Antibody Fv swaps against a cytoplasmic protein from Archaeoglobus

The target, an Archaeoglobus cytoplasmic protein or possibly one domain of it: MGEKFAIFLFTDEEMCMVHAFLYVKELNEKGIEAKLILEGKATAVPKLYADGKGLVGKWYSVAKENGWIDCTCKACSAVTGSLEAAEKEGLRICSDLNGHVSMEKYVSQGYRIIVL

The starting Fv, with VH and VL each numbered sequentially: VH: EVQLQQSGPELVQPGASVKISCKTSGYTYLVSYRHWVKQSHGKSLEWIGGIHRFNGEISYKQSFKDKATLTVDKSSSTAYMELNSLTSEDSAVYYCATFTFQYWGQGTLVTVSA VL: DILLTQSPAILSVSPGERVSFSCRASQSVGVFLHWFQQRINGSPRLLIEYTDDLISGIPSRFSGSGSGTDFTLTINSVESEDIADYYCQQRYRGQITFGSGTKLEIK

This is the structural model for those sequences.
């Protein structure tokens, strides 16, 4: 039995976003399954940081290309104008809770939840 | 600390098979993936493939799909690579490495005699 | 496959000199470019991951830079223990390739 984590990132504050990306990186690289879910204002990341530039862009690109971003919220992405960018970036778009991402599906699979 | 210990050198005949082991000690929880890399004498490094210890997922470089078979023994923290139908072109040092390539085995020399 | 071209094949420098190793990718690999050292009869040693992140325990005289297709490893003051072959590696989109290598010699 190993712990596994689902990290729900809501904020677009740069230090919070960078830490979310670095935590998901550290855990996975050390063999602890972790998934990142983009919610709220963080759904703008695929639109604003697709070029991989800057600190946020670097760690976003690492998390994306390693498959650690499990999905991005459809309803929130519509609000931030980021749906097309999320598709271009190859991110899965989730809408299984009235257009948002179901937290219960991670809980039922044994994920511990971290919200940022 | 993580350490990867590979099985010793192999001298084999053309057409034979060889199975190389890579045993990991230290963080059993942290070393969930094993890469395999080939280095022919005087040449660069060539990625062969990798295997995830817990879920058994395997990826191969296309050129090695019919040459190499990767397996893992979950209970012993040991990964294996079997090379089949050996030719002189398979003579090389073979390394195993962890997911981030931070830890490498000492290498296993495989020599295919003429 | 993504081809990594390292140039030159051999660098020959005096102790204390600054040296730079070039790695050029045939297509963009973003930040997914890593650097290794391999001393004679040794296993490869990871120096830098993700372009510019120095691995714990690697001397601070090593640094990395670049993006996309053009990457540089720099040793700001070469020491005799740095005699080795140096390889770049990319890990973009699950594809892993190594460069051809650059041999560092000390005059």
């Amino acid at each position: 039995m190993g712990e596994k984590f689902a990290i729900f990132l809501f904020t677009d504050e740069e230090m919070c976003m960078v830490h979310a990306f670095l935590y998901v990186k550290e855990l996975n690289e050390k063999g602890i399954e972790a998934k990142l879910i983009l919610e709220g204002k963080a759904t703008a990341v695929p639109k604003l940081y697709a070029d991989g530039k800057g600190l946020v862009g670097k760690w976003y690109s690492v998390a994306k290309e390693n498959g650690w971003i499990d999905c991005t919220c459809k309803a929130c992405s519509a609000v931030t104008g980021s749906l097309e960018a999320a598709e271009k970036e190859g991110l899965r778009i989730c809408s299984d809770l009235n257009g948002h991402v179901s937290m219960e599906k991670y809980v039922s699979q044994g994920y511990r939840i971290i919200v940022l | 600390e993580v350490q990867l210990q590979q099985s010793g050198p192999e001298l084999v005949q053309p057409g034979a098979s060889v199975k190389i082991s890579c045993k990991t000690s230290g963080y059993t929880y942290l070393v969930s993936y094993r890469h395999w890399v080939k280095q022919s004498h005087g040449k660069s490094l060539e990625w062969i493939g990798g295997i995830h210890r817990f879920n058994g997922e395997i990826s191969y470089k296309q050129s090695f799909k019919d040459k190499a078979t990767l397996t893992v023994d979950k209970s012993s923290s040991t990964a294996y690579m079997e090379l089949n139908s050996l030719t002189s072109e398979d003579s090389a040092v073979y390394y195993c490495a962890t997911f981030t390539f931070q830890y490498w085995g000492q290498g296993t020399l495989v020599t295919v005699s003429a | 496959d993504i081809l990594l071209t390292q140039s030159p094949a051999i660098l020959s420098v005096s102790p204390g000199e600054r040296v730079s190793f070039s790695c050029r990718a045939s297509q963009s690999v973003g930040v997914f470019l890593h650097w290794f050292q391999q001393r004679i009869n040794g296993s490869p040693r990871l120096l830098i991951e993700y372009t510019d992140d120095l691995i714990s325990g690697i001397p601070s005289r090593f640094s990395g830079s670049g993006s996309g297709t053009d990457f540089t490893l720099t040793i700001n003051s070469v020491e005799s223990e740095d005699i080795a072959d140096y390889y770049c590696q990319q890990r973009y989109r699950g594809q892993i390739t190594f460069g051809s290598g650059t041999k560092l010699e000390i005059k």

Nothing here is measured: the structures are predicted, and every verdict on binding is computed from their interfaces.

1. Q: What does VL Y50G do to the starting design, whose position on the target is too uncertain to give this CDR-L2 tyrosine any contacts? A: The modelled interaction gets weaker, and the candidate's position is just as uncertain. Glycine removes the whole side chain and loosens the backbone, but no contact can be cited to explain the loss. The starting design remains the parent.

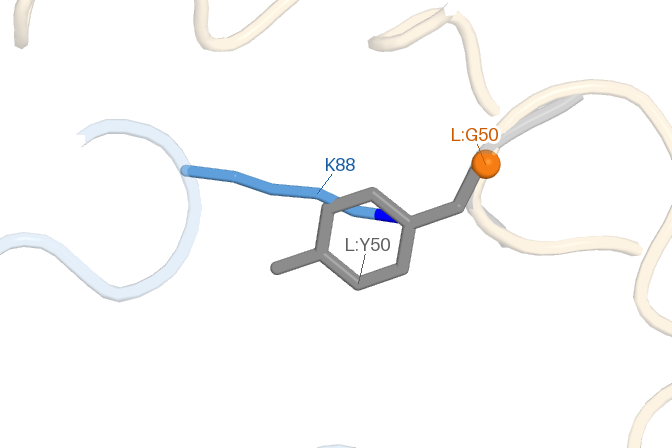
VL Y50G near target Lys88, with the parent laid onto the candidate's pose, the old side chain in gray, the new residue in orange and the target in blue. In every panel, a dashed line is a polar contact in that particular model; the text counts only contacts that most of the models share.

2. Q: How do VH L30V/S32D in CDR-H1 and VL Y50R fare together, when none of the old residues has a known partner? A: The set is predicted to weaken binding and is dropped. It shortens one hydrophobic side chain and adds two charges, yet the Fv still finds no reliable placement. The effects of the three swaps cannot be separated.

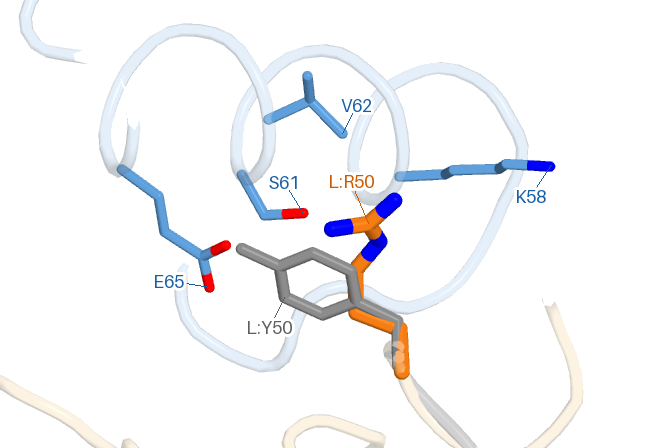
VL Y50R with target Lys58, Ser61, Val62 and Glu65, the parent overlaid on the candidate's pose.

3. Q: What follows from VL R93A, which trims a CDR-L3 arginine with no assignable contacts down to a methyl group? A: This swap is predicted to destabilize the complex, so the arginine stays. A long, positively charged side chain is gone, but with both versions so uncertainly placed, the cause is unknown.

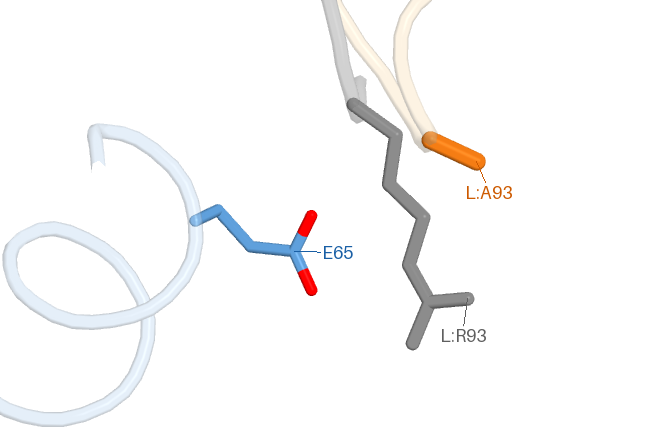
VL R93A beside target Glu65.

4. Q: What is the effect of VH L30P with VL Y50L/D53S, again at positions whose partners are unknown? A: The modelled interaction is weaker, and the parent is unchanged. Proline constrains CDR-H1, while CDR-L2 gives up an aromatic ring and a negative charge. No trustworthy binding arrangement emerges, and the result cannot be pinned on any one swap.

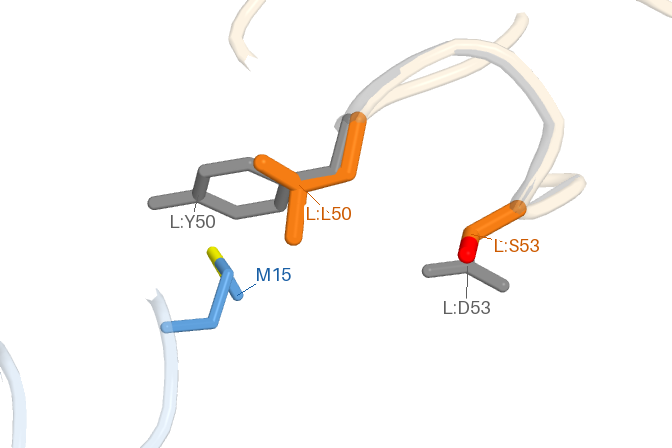
VL Y50L/D53S with target Met15, the parent overlaid on the candidate's pose.

5. Q: What happens with VH Y29R/F99Y and VL F32L, which replace aromatic residues of undefined contacts in CDR-H1, CDR-H3 and CDR-L1? A: Together they are predicted to strengthen binding, and this candidate becomes the parent. The Fv now settles on a definite site. VH Tyr99 rests against target Glu29, VL Leu32 lies against target Glu65, and VH Arg29 grazes target Lys30 and Ile32. Glutamate has a short hydrocarbon stem beneath its charge, which can support a ring or a leucine. That may help seat the Fv, though no swap can be credited alone.

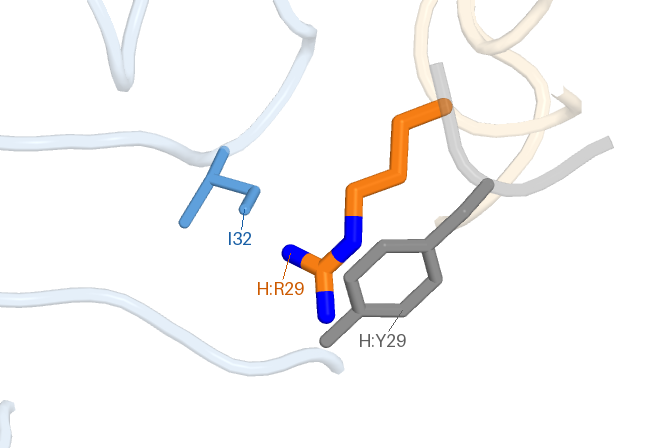
VH Y29R near target Ile32, the parent overlaid on the candidate's pose.

6. Q: VL Tyr50 now lies against target Lys25 and Val62 and hydrogen-bonds to target Glu29. What does VL Y50H do? A: The modelled interaction gets much weaker, and the Fv loses its well-defined placement. Histidine is aromatic, but it is shorter and more polar than tyrosine. It probably cannot both cover the valine and reach across to the helix bearing Lys25 and Glu29. The tyrosine is kept.

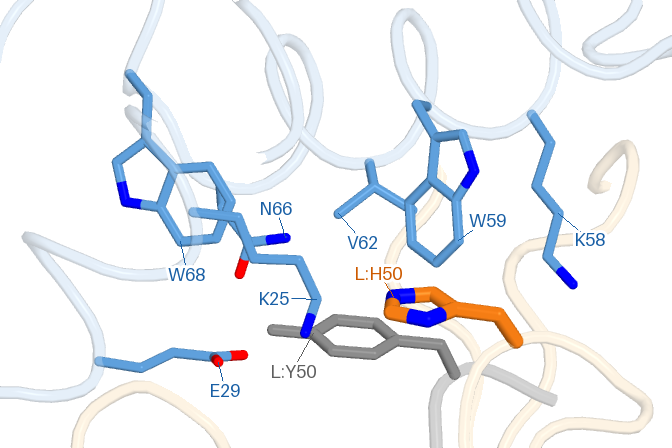
VL Y50H among target Lys25, Glu29, Lys58, Trp59, Val62, Asn66 and Trp68.

7. Q: How does VL D53L fare, given that this CDR-L2 aspartate forms a salt bridge with target Lys58 and sits against target Trp59? A: It is predicted to weaken binding and is not carried forward. Leucine keeps the contact with Trp59 but offers nothing to the lysine's amino group. The likely lesson is that a polar partner for Lys58 is worth more here than a hydrophobic neighbor for the tryptophan.

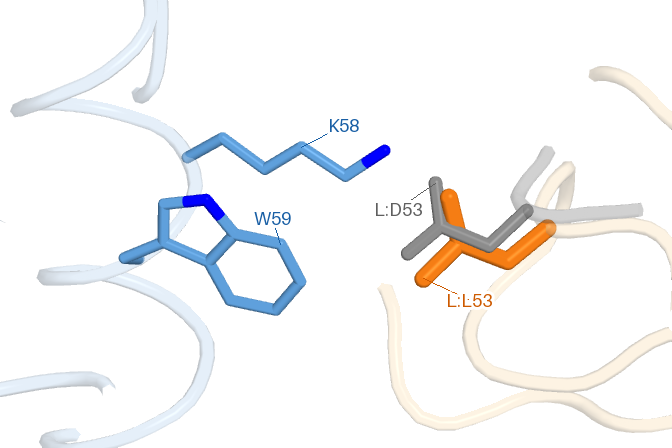
VL D53L with target Lys58 and Trp59.

8. Q: What comes of VH Y99W, a larger ring in place of the CDR-H3 tyrosine that rests on target Glu29? A: The swap is predicted to destabilize the complex, and the candidate can no longer be placed reliably. Tryptophan is wider and has no hydroxyl, so it may fit poorly against this part of the helix. Without dependable contacts that is only a guess. VH Tyr99 stays.

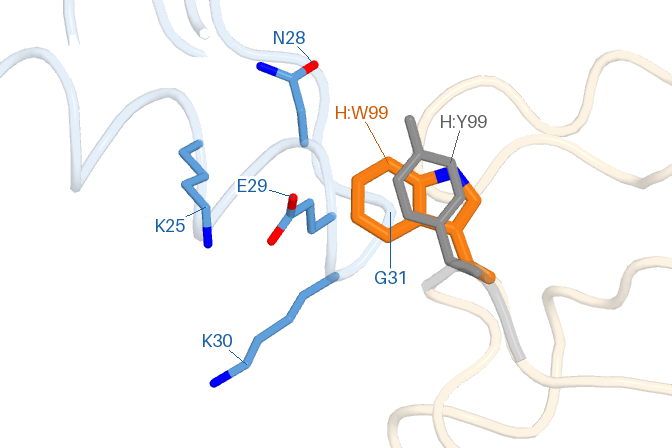
VH Y99W with target Lys25, Asn28, Glu29, Lys30 and Gly31, the candidate laid onto the parent's pose.

9. Q: VH Leu30 brushes target Lys30, VL Leu32 lies on target Glu65, and VL Tyr50 meets target Lys25, Glu29 and Val62. What do VH L30F and VL L32Q/Y50W do together? A: Predicted binding weakens sharply, the binding site becomes uncertain, and all three swaps are discarded. Two side chains grow bulkier and one turns polar. Losing VL Tyr50 is a plausible cause, given the result with histidine, but the other swaps could contribute as well.

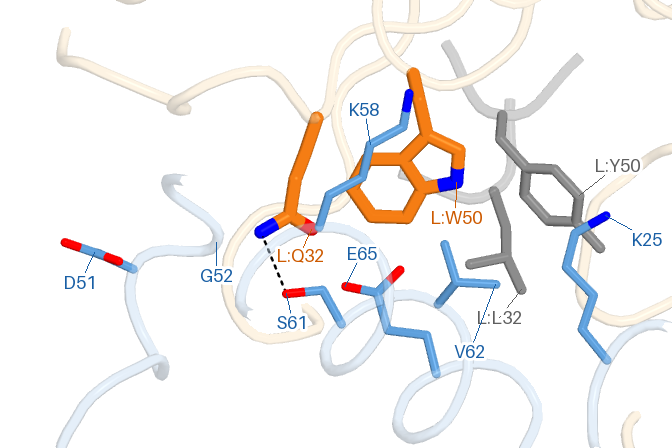
VL L32Q/Y50W with target Lys25, Lys58, Ser61, Val62 and Glu65 among the residues drawn.

10. Q: What does VL D53S do on its own, replacing the aspartate that pairs with target Lys58 and touches target Trp59? A: The modelled interaction gets stronger, and the candidate takes over as the parent. Serine hydrogen-bonds to Lys58, while the salt bridge and the Trp59 contact disappear. Unlike leucine, it still gives the lysine a polar partner, and a neutral hydroxyl may cost less to strip of water than a carboxylate. The same swap was part of candidate 4, which shows how little a combined result says about each member.

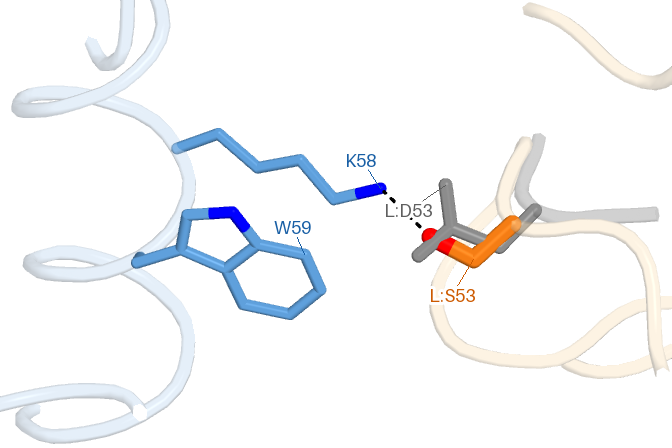
VL D53S with target Lys58 and Trp59.

11. Q: VL Gly30 in CDR-L1 makes no consistent contact with the target. What happens with VL G30L? A: It is predicted to stabilize the complex and passes into the new parent. The leucine itself only skims target Ser61 and Lys64. Elsewhere, VH Tyr99 gains a hydrogen bond to target Asn66 and VL Val31 comes to rest on target Lys58, while VL Tyr50 loses its hydrogen bond to target Glu29. The benefit may be indirect, with a less flexible loop shifting how the Fv sits.

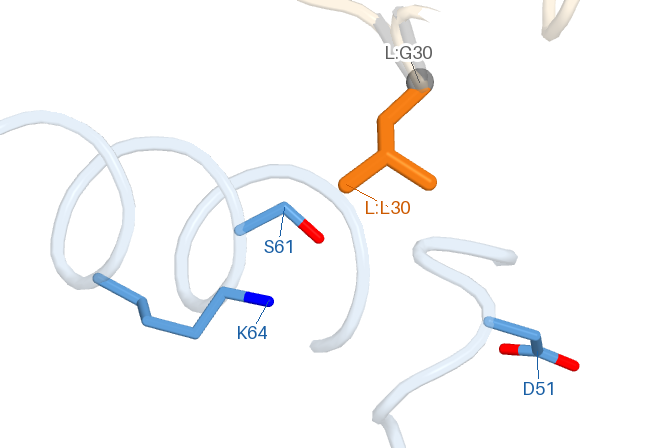
VL G30L with target Asp51, Ser61 and Lys64, the parent overlaid on the candidate's pose.

12. Q: What is the result of VL L32E, where the leucine now covers both Val62 and Glu65 of the target? A: The modelled interaction becomes far weaker, so the leucine stays. The glutamate still touches Glu65 but no longer contacts Val62. It probably pays twice, by giving up hydrophobic contact with the valine and by bringing a negative charge next to another.

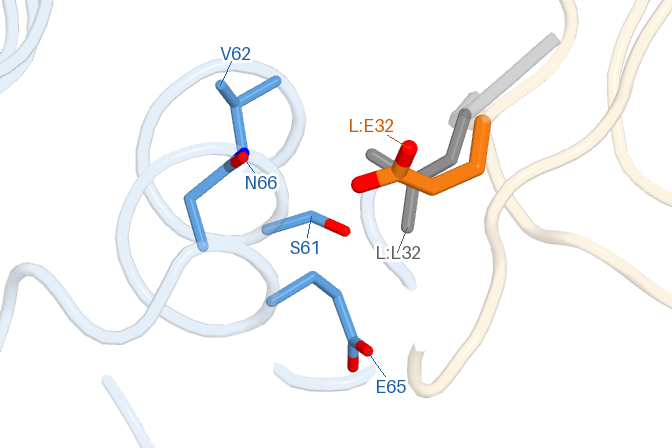
VL L32E with target Ser61, Val62, Glu65 and Asn66.

13. Q: VH Phe54 in CDR-H2 only just reaches target Gly31. What does VH F54R bring? A: Predicted binding is about the same, and the parent is retained. Arginine hydrogen-bonds to the backbone of Gly31, while VH Tyr27 loses its packing against target Lys30. The two changes may cancel, or a bond at the edge of the site may simply be worth little.

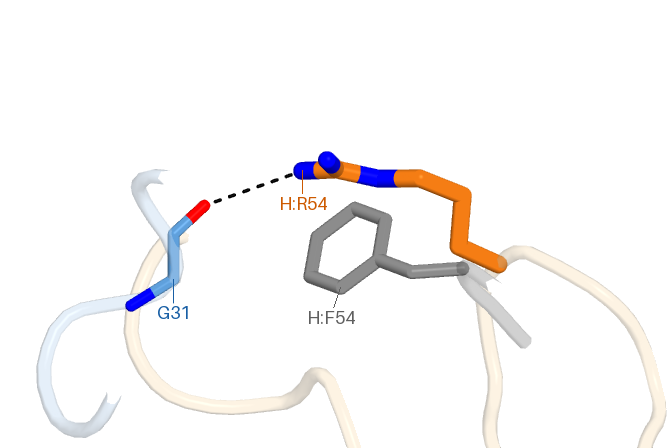
VH F54R near target Gly31, the parent overlaid on the candidate's pose.

14. Q: What about VH F54N, a small polar residue in place of the same ring that skims target Gly31? A: The modelled interaction is essentially unchanged, and the swap is not adopted. Asparagine makes no lasting contact with the target. This suggests that the phenylalanine contributes little in the present parent.

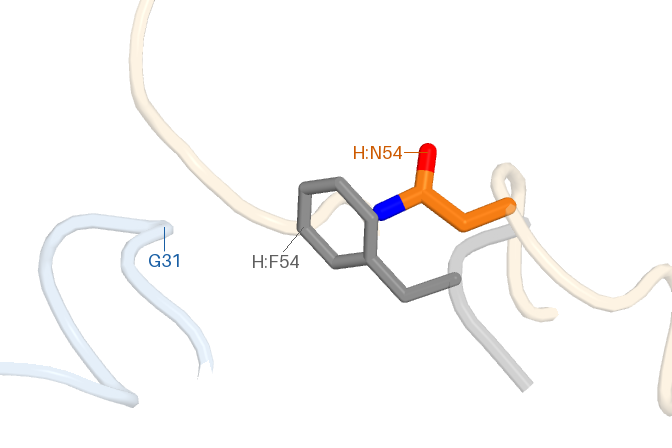
VH F54N near target Gly31.

15. Q: How does VL S53T compare, adding a methyl group to the serine that hydrogen-bonds to target Lys58? A: Predicted stability holds roughly level, and serine is kept. Threonine makes the same hydrogen bond, although VH Tyr27 again loses its packing on target Lys30. The hydroxyl appears to be the useful feature, with the methyl group adding no clear benefit.

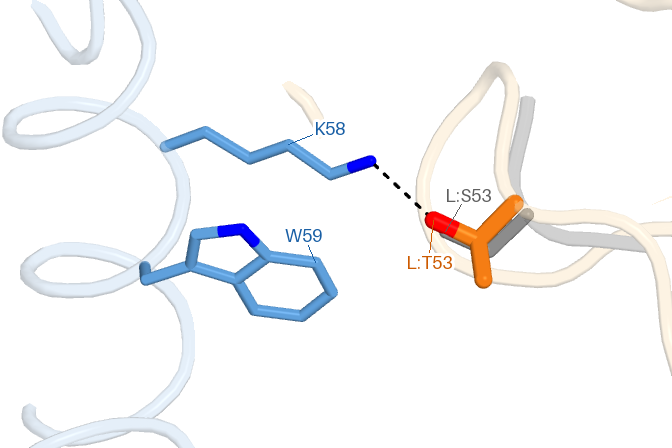
VL S53T with target Lys58 and Trp59.

16. Q: What does VH T100S do, taking a methyl group off the CDR-H3 threonine that sits against target Glu29? A: It is predicted to strengthen binding, making this candidate the parent. Serine keeps the contact with Glu29. In addition, VH Tyr99 gains a hydrogen bond to target Trp68, and VH Phe54 now lies against target Glu33. The smaller side chain may let the VH loops settle more closely onto the target.

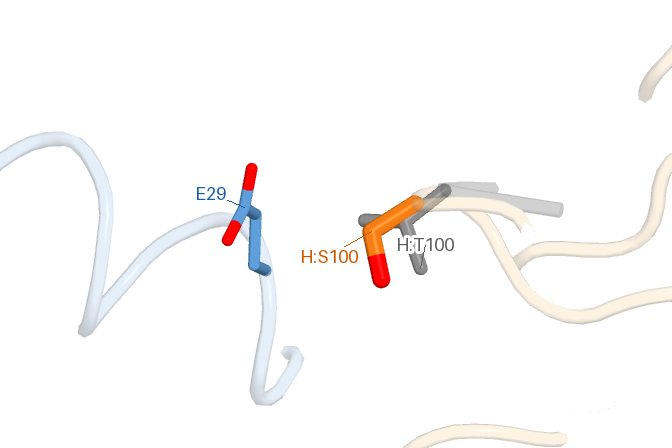
VH T100S beside target Glu29.

17. Q: With VH Phe54 now resting on target Glu33, what is the effect of VH F54Y? A: The modelled interaction gets weaker, and phenylalanine stays. Tyrosine lies against Glu33 too, and its hydroxyl makes no new hydrogen bond to the target. The contacts do not explain the decline.

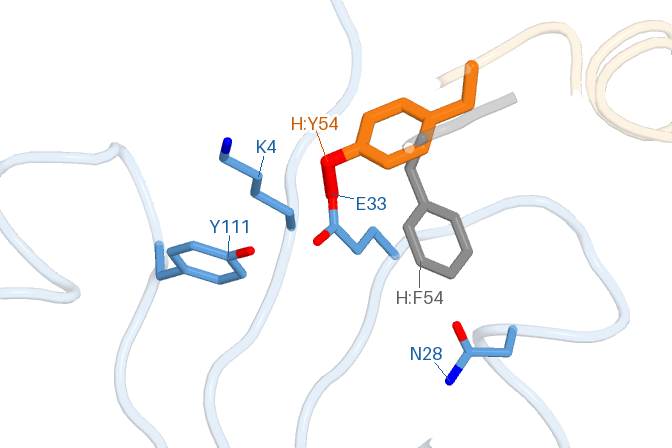
VH F54Y with target Lys4, Asn28, Glu33 and Tyr111.

18. Q: VH Phe54 touches target Glu33, VH Tyr99 packs against target Glu29 and Trp68 and hydrogen-bonds to the latter, and VL Arg93 has a backbone hydrogen bond to target Glu65. How do VH F54K/Y99S and VL R93N fare? A: The combination is predicted to destabilize the complex and is set aside. VH Lys54 forms a salt bridge with Glu33, and VL Asn93 preserves the backbone bond. However, VH Ser99 has no steady hold on the target, and VH Ser100 loses its contact with Glu29. The lost CDR-H3 contacts probably outweigh the new salt bridge, though these swaps are not tested singly.

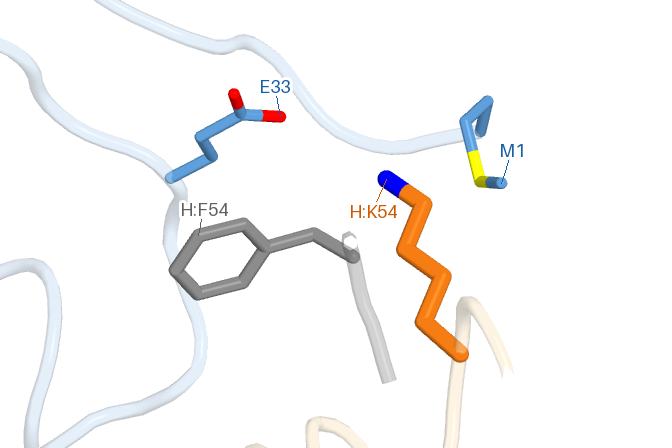
VH F54K with target Met1 and Glu33, the parent overlaid on the candidate's pose.

The best design overall is candidate 16, which carries VH Y29R/F99Y/T100S and VL G30L/F32L/D53S. Its interface is modelled with confidence, and its predicted binding is far stronger than that of the starting design.

Its sequence: VH: EVQLQQSGPELVQPGASVKISCKTSGYTRLVSYRHWVKQSHGKSLEWIGGIHRFNGEISYKQSFKDKATLTVDKSSSTAYMELNSLTSEDSAVYYCATYSFQYWGQGTLVTVSA VL: DILLTQSPAILSVSPGERVSFSCRASQSVLVLLHWFQQRINGSPRLLIEYTDSLISGIPSRFSGSGSGTDFTLTINSVESEDIADYYCQQRYRGQITFGSGTKLEIK

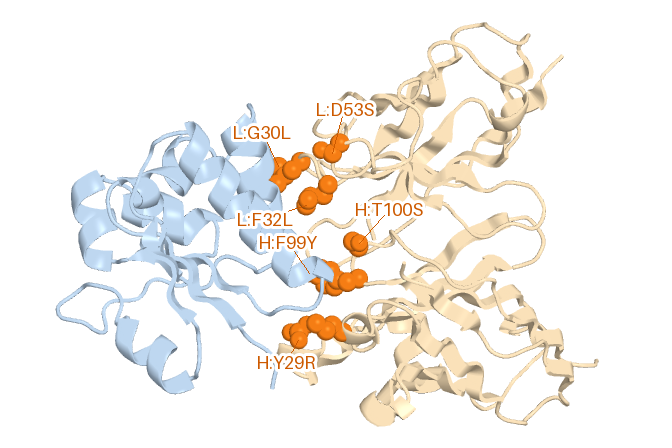
The whole final complex, with the target in pale blue, the Fv in pale orange and the side chains that differ from the start as orange spheres.

On this target, the predictions favor a binder that spans two helices, one carrying Lys25, Glu29 and Lys30 and the other Lys58, Val62, Glu65 and Asn66. Tyrosine is preferred at VL 50, where it covers target Lys25 and Val62, makes a backbone hydrogen bond with target Lys58 and also bonds to target Asn66. A second tyrosine at VH 99 meets target Glu29 and Trp68, with a small serine beside it at VH 100. Hydrophobic leucine suits VL 32, over target Val62 and Glu65, and leucine is favored over glycine at VL 30 despite making little direct contact. At VL 53, serine or threonine supplies a neutral hydroxyl for target Lys58.

Supporting contacts in the model, mostly untested by single swaps, include salt bridges from VL Glu49 to target Lys25 and from VL Asp52 to target Lys58, though VL Glu49 also sits near the like charge of target Glu29. VL Tyr92 and the backbone of VL Arg93 engage target Glu65. VH Tyr27, Arg29, Leu30, Tyr33 and Phe54 line the target stretch from Lys30 to Glu33.

The predictions argue against replacing either key tyrosine, even with another aromatic residue, and against an acid at VL 32, leucine at VL 53 or tyrosine at VH 54. Although the site is rich in charged residues, they tend to favor well-fitted rings, hydrophobic packing and small hydroxyl groups over additional salt bridges.